# Side chain by side chain: a minibinder for a bacterial epimerase

The target is dTDP-4-dehydrorhamnose 3,5-epimerase from Mycobacteriales.

Target sequence: MGYAARFYPQEWDNGELYAAEPYSGIDWPLTDDEAAVAIGDWTDTGDLSFLRKHPGAPAAVKEWPGPFCIRIIAPDGLEVPYLV

Starting minibinder: HNYNIEYRSGVFRVRPGRYVFIMQARFEAESLEEQRELRDEIEAELRRRMRKLLPDAPIKTSLQLLRRKSGNIVATLSVNAVINEEEAERVLQ

Folding the sequences together gives this model.
Amino acid sequence: MGYAARFYPQEWDNGELYAAEPYSGIDWPLTDDEAAVAIGDWTDTGDLSFLRKHPGAPAAVKEWPGPFCIRIIAPDGLEVPYLV
Amino acid sequence: HNYNIEYRSGVFRVRPGRYVFIMQARFEAESLEEQRELRDEIEAELRRRMRKLLPDAPIKTSLQLLRRKSGNIVATLSVNAVINEEEAERVLQ
Repeated sequence: MGYAARFYPQEWDNGELYAAEPYSGIDWPLTDDEAAVAIGDWTDTGDLSFLRKHPGAPAAVKEWPGPFCIRIIAPDGLEVPYLV
Repeated sequence: HNYNIEYRSGVFRVRPGRYVFIMQARFEAESLEEQRELRDEIEAELRRRMRKLLPDAPIKTSLQLLRRKSGNIVATLSVNAVINEEEAERVLQ
């Protein structure tokens, strides 16, 4: 019922990046304070990539070699968008 | 086509006096070409609504695409703005 980071591995196809099927966003929990800091940093940089280094991030997230995006999922399910 | 477009919005408080307002549309298309056509129209509408609420705030957009096993494309299109306390109160009305 709290905030989470969600990692989407992606692949490139015909000029667009997609989350690949079988689709499975990889989530890990964030505290309210961690989420507020992350959203604040995102409004400054437009980038949430630093969340890959968060201690709660699974190894699959930390080790992903390809394109990806990360979003923050609010308790009500609204996704904070990744900006380029 | 008659498309089901799911609209959501929300305000996130980053810190006192600094908020993010997000307007989001989720829709499904049968191909890349169809989603490109739909997203341009939907983005224009979201930008129009956001500009009406927030005439001076810089608007940023994002797009996420998910490909279902069927081949259909689920698109989540968002527009967002960093806003102050007064603006946050206004959009929450």

All structures and binding changes here are computational predictions, and none has been confirmed by measurement.

## 1. Q64F

Problem: Does Q64F leave the binder binding better or worse than the starting design?

Solution: Far better, by prediction. The starting design has no reliable docking position, whereas Phe64, on the binder's third strand, settles against target Tyr8, Ala19, Cys69 and Arg71. A flat, nonpolar ring probably suits this patch better than glutamine's amide. This variant becomes the running best.

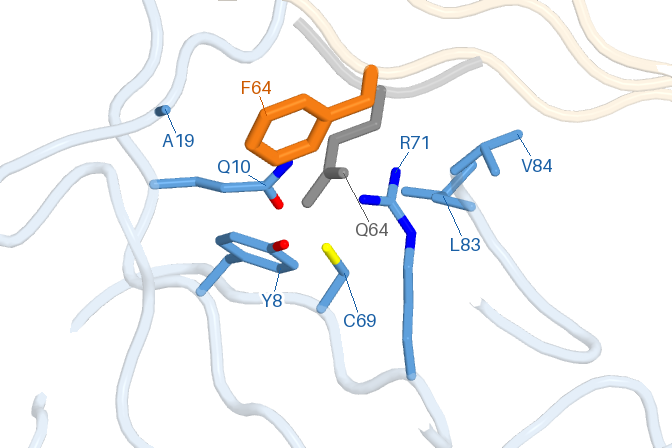
Q64F, with the old side chain gray, the new one orange, and target residues including Tyr8, Ala19, Cys69 and Arg71 blue. Here and below, any dashes link polar atoms that lie close in one sampled model; a bond that most other predictions lack is treated as absent in the text.

## 2. F12V/L32Q

Problem: Does F12V/L32Q help or hurt?

Solution: Neither; predicted binding is similar, so the running best stands. On the binder's first strand, Phe12 touches target Tyr3, Ile39 and Val80, while valine reaches only Ile39. On its first helix, Leu32 rests against target Asn14 and Glu16, while glutamine hydrogen-bonds to Asn14, Tyr18 and the Asp13 backbone. The pose shifts, and new polar contacts may offset lost packing.

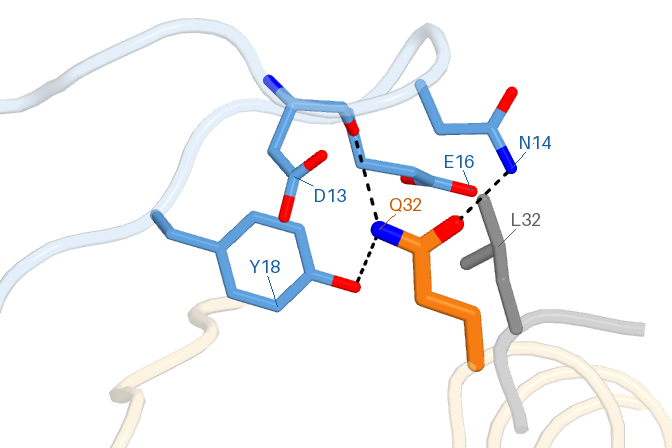
L32Q beside target Asp13, Asn14, Glu16 and Tyr18.

## 3. L32F/V82A

Problem: Does L32F/V82A compromise recognition of the target?

Solution: Yes, predicted recognition suffers badly. Binder Leu32 had touched target Asn14 and Glu16, and fourth-strand Val82 had touched target Thr43. With one enlarged and the other trimmed, no dependable pose emerges, and neither swap can be singled out.

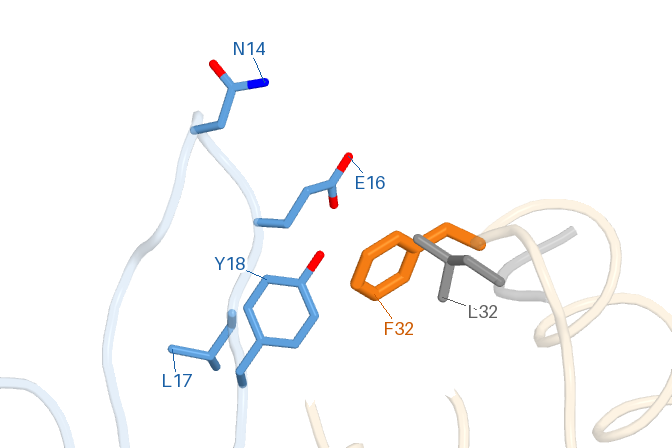
L32F near target Asn14, Glu16, Leu17 and Tyr18.

## 4. L65F/L66T/R67E

Problem: Is the L65F/L66T/R67E variant predicted to bind more strongly?

Solution: No, it appears far weaker and fails to dock convincingly. On the running best's third strand, Leu65 lies against target Glu16 and Tyr18, Leu66 meets target Tyr23, and Arg67 forms a salt bridge with target Asp13. Glutamate could repel that aspartate, though either leucine swap may also matter.

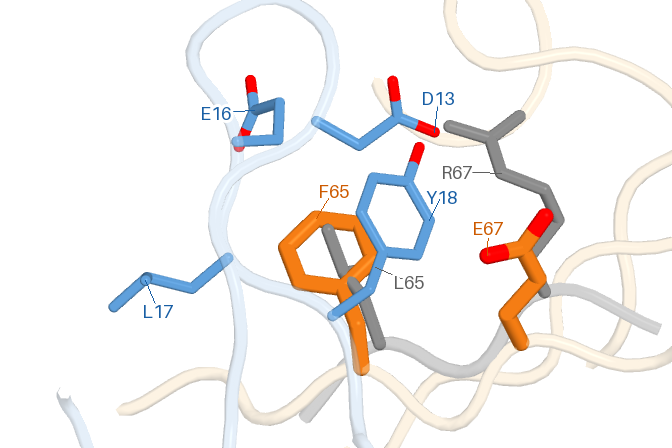
L65F/R67E with target Asp13, Glu16, Leu17 and Tyr18.

## 5. S62W

Problem: How does S62W change binding?

Solution: It erodes predicted binding. Third-strand Ser62 hydrogen-bonds to the backbone of target Tyr82 and touches Leu83. Tryptophan instead meets target Trp42 and Gly46 in a shifted pose, suggesting that its bulk does not fit the original arrangement.

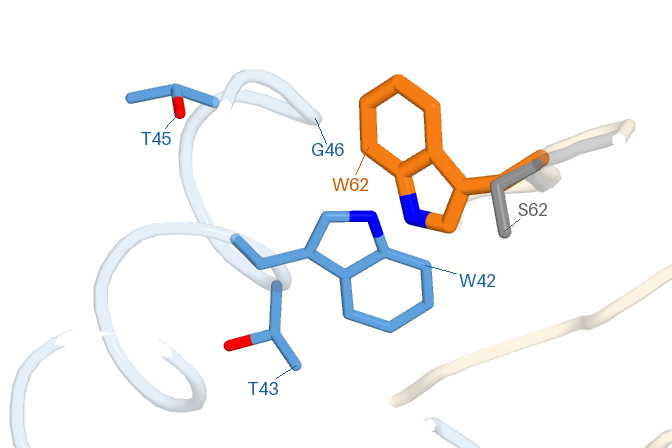
S62W near target Trp42, Thr43 and Gly46, with the old binder laid onto the new pose.

## 6. F64Y

Problem: Does F64Y bind better or worse than the running best?

Solution: Worse, in the model. Binder Tyr64 touches the same target residues as phenylalanine, Tyr8, Ala19, Cys69 and Arg71, so the contacts do not explain the drop. Partly burying the added hydroxyl may carry a cost.

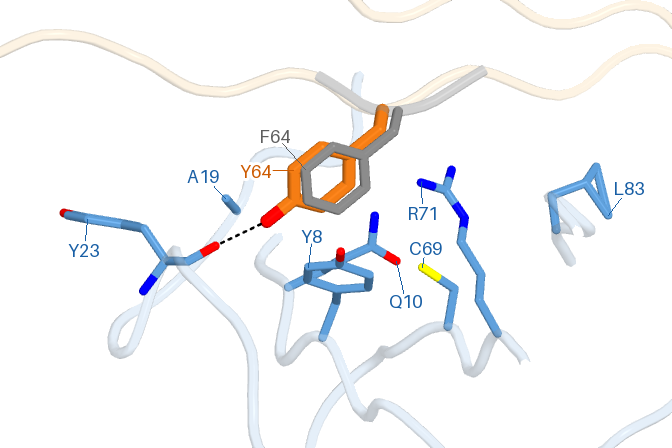
F64Y among target Tyr8, Ala19, Cys69 and Arg71.

## 7. R39E

Problem: Does R39E help or hurt?

Solution: Neither, by prediction, and the swap is not kept. Arg39, on the binder's first helix, forms a salt bridge with target Glu16, while glutamate finds no lasting partner. That bridge may be dispensable, although the variant docks differently, which clouds the comparison.

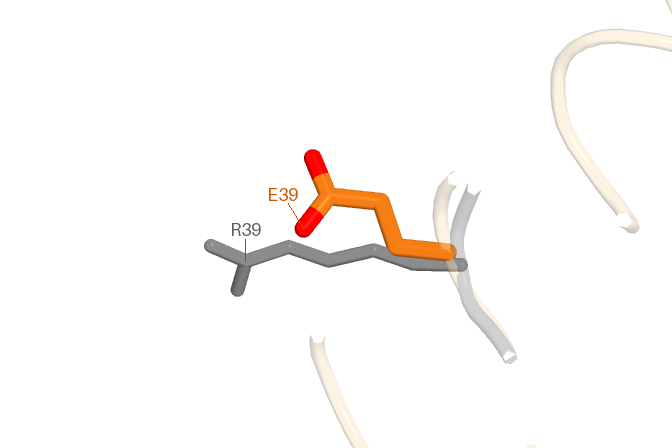
R39E, with the old binder laid onto the new pose and no target residue close enough to draw.

## 8. L32M/F64L

Problem: Does L32M/F64L compromise recognition?

Solution: Yes, modelled recognition falls sharply. Binder Met32 keeps target Glu16 but loses Asn14. Binder Leu64 gives up the ring's packing and only grazes target Arg71, Pro81 and Tyr82. The pose shifts, breaking the backbone hydrogen bond between binder Leu65 and target Ala19. Losing the ring is a plausible cause, but it is not isolated.

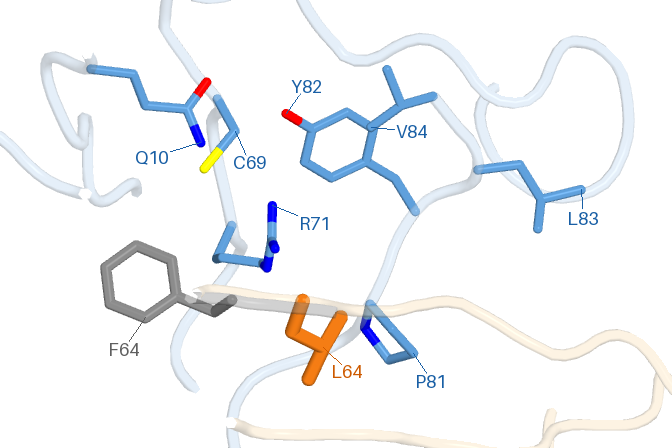
F64L near target Arg71, Pro81 and Tyr82.

## 9. R39K/L63I/F64D

Problem: Is R39K/L63I/F64D predicted to bind more strongly?

Solution: No, it appears weaker. Binder Lys39 loses arginine's bridge to target Glu16, and Ile63 loses leucine's faint touch on the same residue. In a shifted pose, binder Asp64 forms a salt bridge with target Arg71 but leaves Tyr8, Ala19 and Cys69. The new charge pair apparently cannot cover the combined losses.

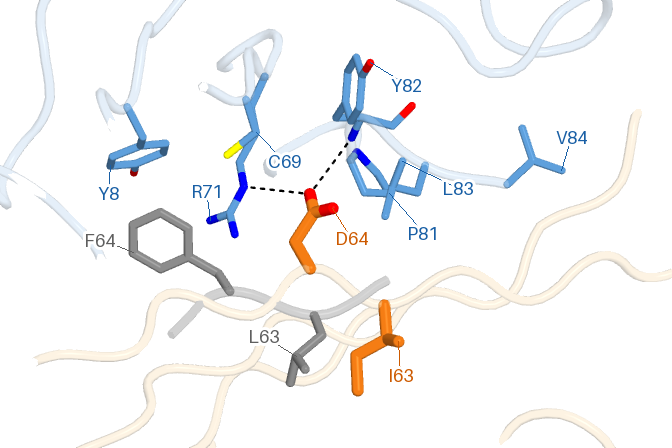
L63I/F64D with target Tyr8, Cys69, Arg71 and Pro81.

## 10. F64R

Problem: Briefly, what does F64R do to binding?

Solution: It greatly erodes predicted binding. Binder Arg64 touches target Tyr8 and Val84, abandoning Ala19, Cys69 and Arg71. A flexible, positive side chain is probably a poor replacement for a ring that sits against a target arginine.

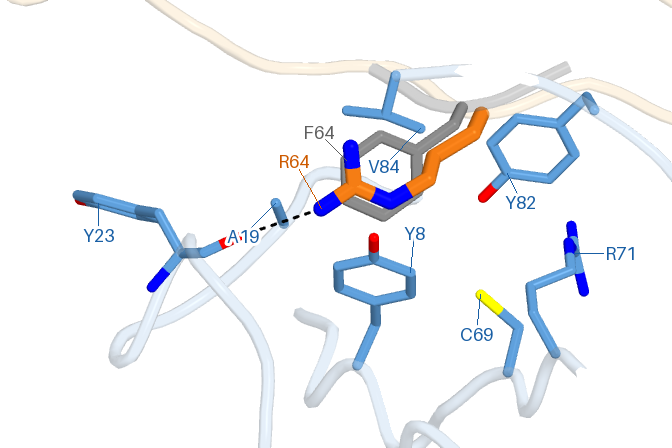
F64R with target Tyr8, Ala19, Arg71 and Val84.

## 11. R13P/S78D

Problem: Does R13P/S78D leave binding better or worse?

Solution: Better, by prediction. Neither original residue holds a steady contact. Now first-strand Pro13 brushes target Tyr3 and Ala36, and fourth-strand Asp78 rests on target Pro81. The pose shifts, and binder Arg8 gains a salt bridge with target Asp76 and packing against Leu78, so the benefit may be indirect. Both swaps join the running best.

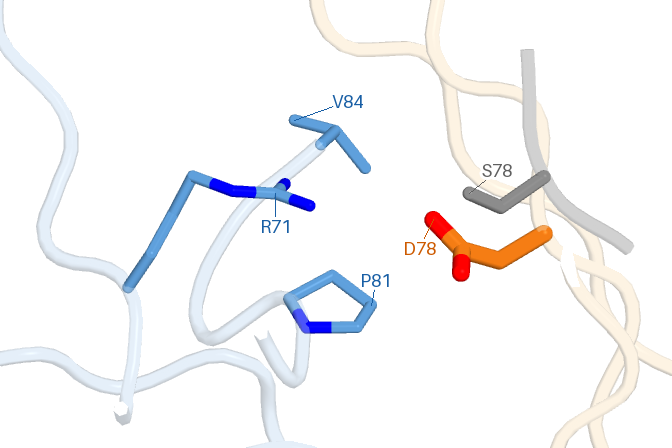
S78D beside target Arg71, Pro81 and Val84.

## 12. S62G/R67H/K69I

Problem: Does S62G/R67H/K69I help or hurt?

Solution: It hurts predicted binding severely. Binder Gly62 loses serine's contact with target Pro81, and loop residue Ile69 loses lysine's light touch on target Glu21 and Pro22. Binder His67 meets target Tyr8 and Ala19, but lacks arginine's bridge to Asp13 and backbone bonds to Ala19 and Glu21. The shifted pose suggests disrupted strand pairing.

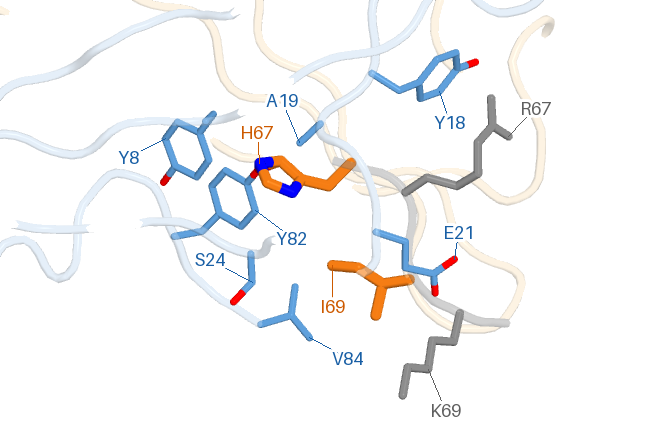
R67H/K69I near target Tyr8, Tyr18, Ala19 and Glu21.

## 13. F12M/R26K/L63N

Problem: Does F12M/R26K/L63N compromise recognition?

Solution: Yes, heavily, in the model. Binder Met12 keeps phenylalanine's partners, Lys26 loses a glancing contact with target Glu79, and position 63 trades a brush with target Glu16 for hydrogen bonds to the backbone of target Tyr82 and Leu83. The pose moves, separating binder Arg8 from target Asp76 and binder Phe64 from target Tyr8. The new bonds may come at the expense of more useful contacts.

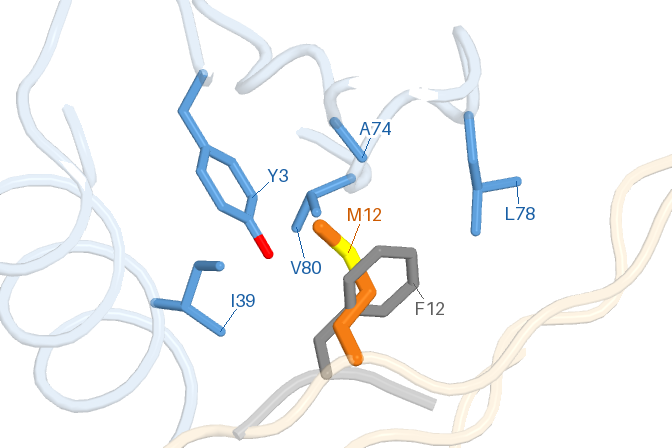
F12M among target Tyr3, Ile39, Ala74, Leu78 and Val80.

## 14. R18Y/F64E

Problem: Is R18Y/F64E predicted to bind more strongly?

Solution: No, it appears much weaker, with no trustworthy pose. The swaps remove second-strand Arg18, which bridges to target Asp44, and the binder ring that lies against target Tyr8, Ala19, Cys69 and Arg71. The result fits earlier losses at binder position 64, though either swap could contribute.

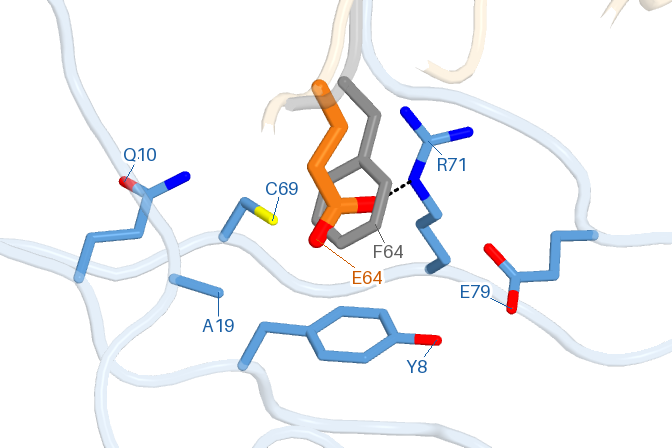
F64E with target Tyr8, Ala19, Cys69 and Arg71.

## 15. S62L/L66F

Problem: In short, how does S62L/L66F change binding?

Solution: It weakens computed binding. Binder Leu62 keeps target Pro81 and adds Trp42 and Leu83, while binder position 66 moves from target Glu21 to Ala19. Next door, binder Arg67 loses its backbone bonds to target Ala19 and Glu21. The extra bulk may interfere with strand pairing.

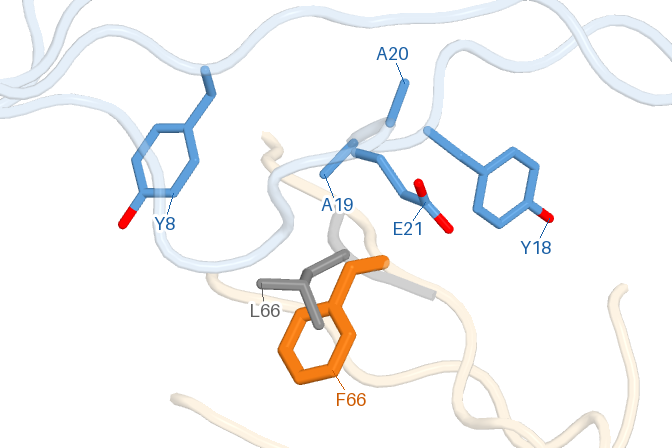
L66F beside target Tyr18, Ala19, Ala20 and Glu21.

## 16. V14S/L32R/N80Y

Problem: Does V14S/L32R/N80Y bind better or worse than the running best?

Solution: Better, in the model. Where leucine only packed, binder Arg32 forms salt bridges with target Asp13 and Glu16. Binder Ser14 keeps target Ile39 but releases Gly40, which binder Arg15 picks up. Binder Tyr80 touches target Trp42, as asparagine did. Matching the acidic patch plausibly helps, though no swap is isolated. All three are carried forward.

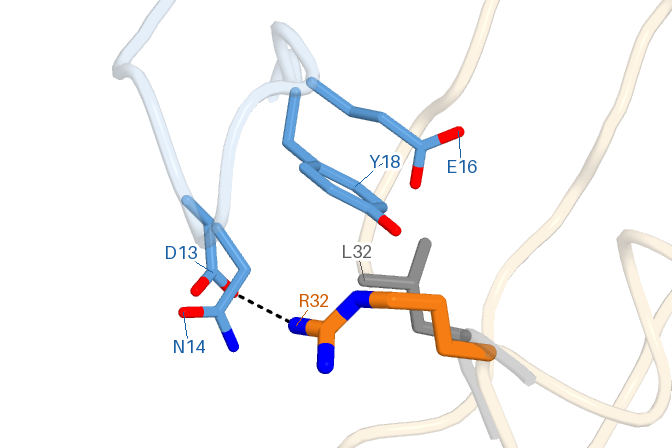
L32R beside target Asp13, Asn14, Glu16 and Tyr18.

## 17. E37R/S62V

Problem: Does E37R/S62V help or hurt?

Solution: It hurts predicted binding badly. Binder helix position 37 has no stable target contact before or after. Binder Val62 keeps target Pro81 and adds Leu83, but binder Phe12 loses target Tyr3 and Ile39. A branched side chain might disturb the sheet's fit, though the local contacts do not explain so large a drop.

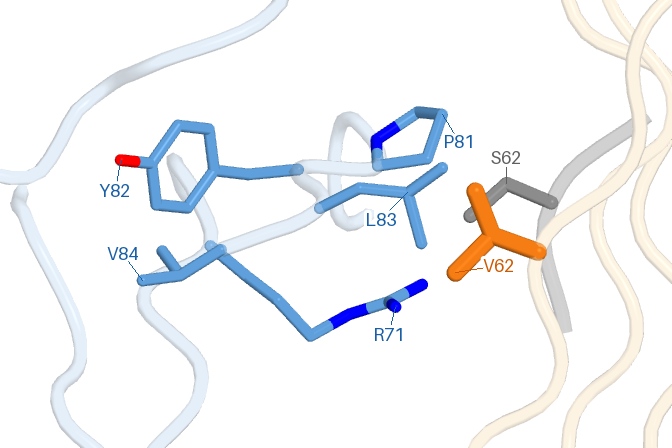
S62V near target Pro81, Tyr82 and Leu83.

## 18. Q24N/I73W

Problem: Does Q24N/I73W compromise recognition?

Solution: Yes, predicted recognition declines. On the binder's second strand, the shorter Asn24 keeps the hydrogen bond to target Glu79's backbone but loses Leu78. Fourth-strand Trp73 touches target Tyr18, as isoleucine did. Binder Val20 and Ile22 both lose target Trp42, so reduced packing may be responsible.

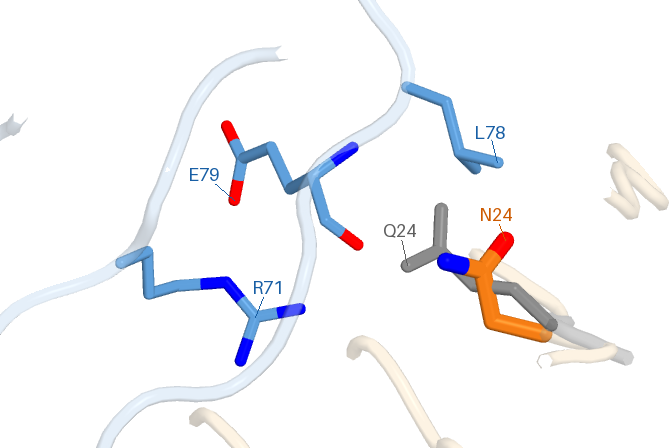
Q24N with target Arg71, Leu78 and Glu79.

## 19. Y3D/E37R/L66E

Problem: Is Y3D/E37R/L66E predicted to bind more strongly?

Solution: No, it appears comparable, and the running best stays. Binder positions 3 and 37 make no steady contact either way, and position 66 moves from target Ala20 to Ala19. Binder Arg32 and Arg39 lose bridges to target Asp13 and Glu16, respectively, without evident net cost. Tolerance of E37R here makes S62V the likelier culprit in variant 17.

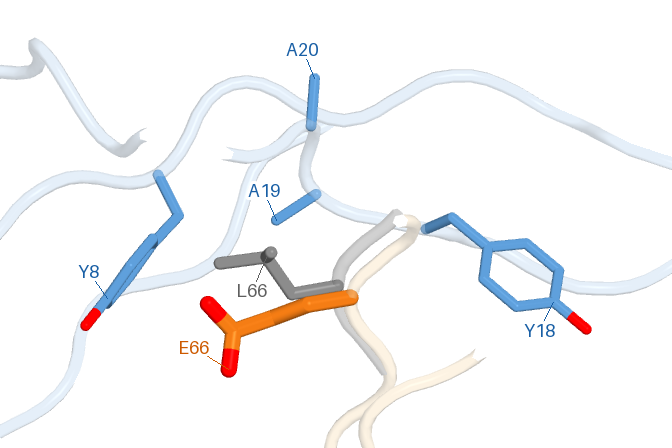
L66E near target Tyr8, Tyr18, Ala19 and Ala20.

## The resulting design

The overall best is variant 16, which carries R13P/V14S/L32R/Q64F/S78D/N80Y and is predicted to bind far better than the start, with a confidently modelled interface.

Final sequence: HNYNIEYRSGVFPSRPGRYVFIMQARFEAESREEQRELRDEIEAELRRRMRKLLPDAPIKTSLFLLRRKSGNIVATLDVYAVINEEEAERVLQ

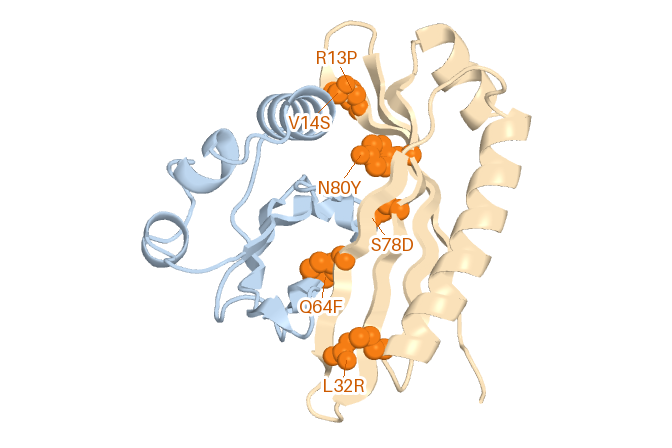
The final complex, with the target pale blue, the binder pale orange, and side chains that differ from the start as orange spheres.

## What this target wants from a binder

Most clearly, the predictions favor phenylalanine at binder position 64, against target Tyr8, Ala19, Cys69 and Arg71. Every variant replacing it fares worse, even with tyrosine. Beside it, they favor keeping binder Leu65 and Arg67, whose backbones pair with target Ala19 and whose side chains lie against Tyr18.

Further nonpolar packing comes from binder Phe12, near target Ile39 and Val80, and from binder Val20, Ile22 and Tyr80 around target Trp42. The favored design also matches charges: binder arginines 32, 36, 39 and 67 face the target's Asp13 and Glu16 patch, arginines 15 and 18 its Asp41 and Asp44 patch, and Arg8 its Asp76. Binder Asp78 pairs with target Arg71. The value of each pair is uncertain, since some bridges disappear without a predicted penalty.

The predictions argue for leaving serine at binder position 62, where variants with glycine, valine, leucine or tryptophan all lose ground, though only tryptophan is tested alone. They also argue against charge at position 64, and against gaining local contacts at the expense of the third strand's backbone pairing with the target.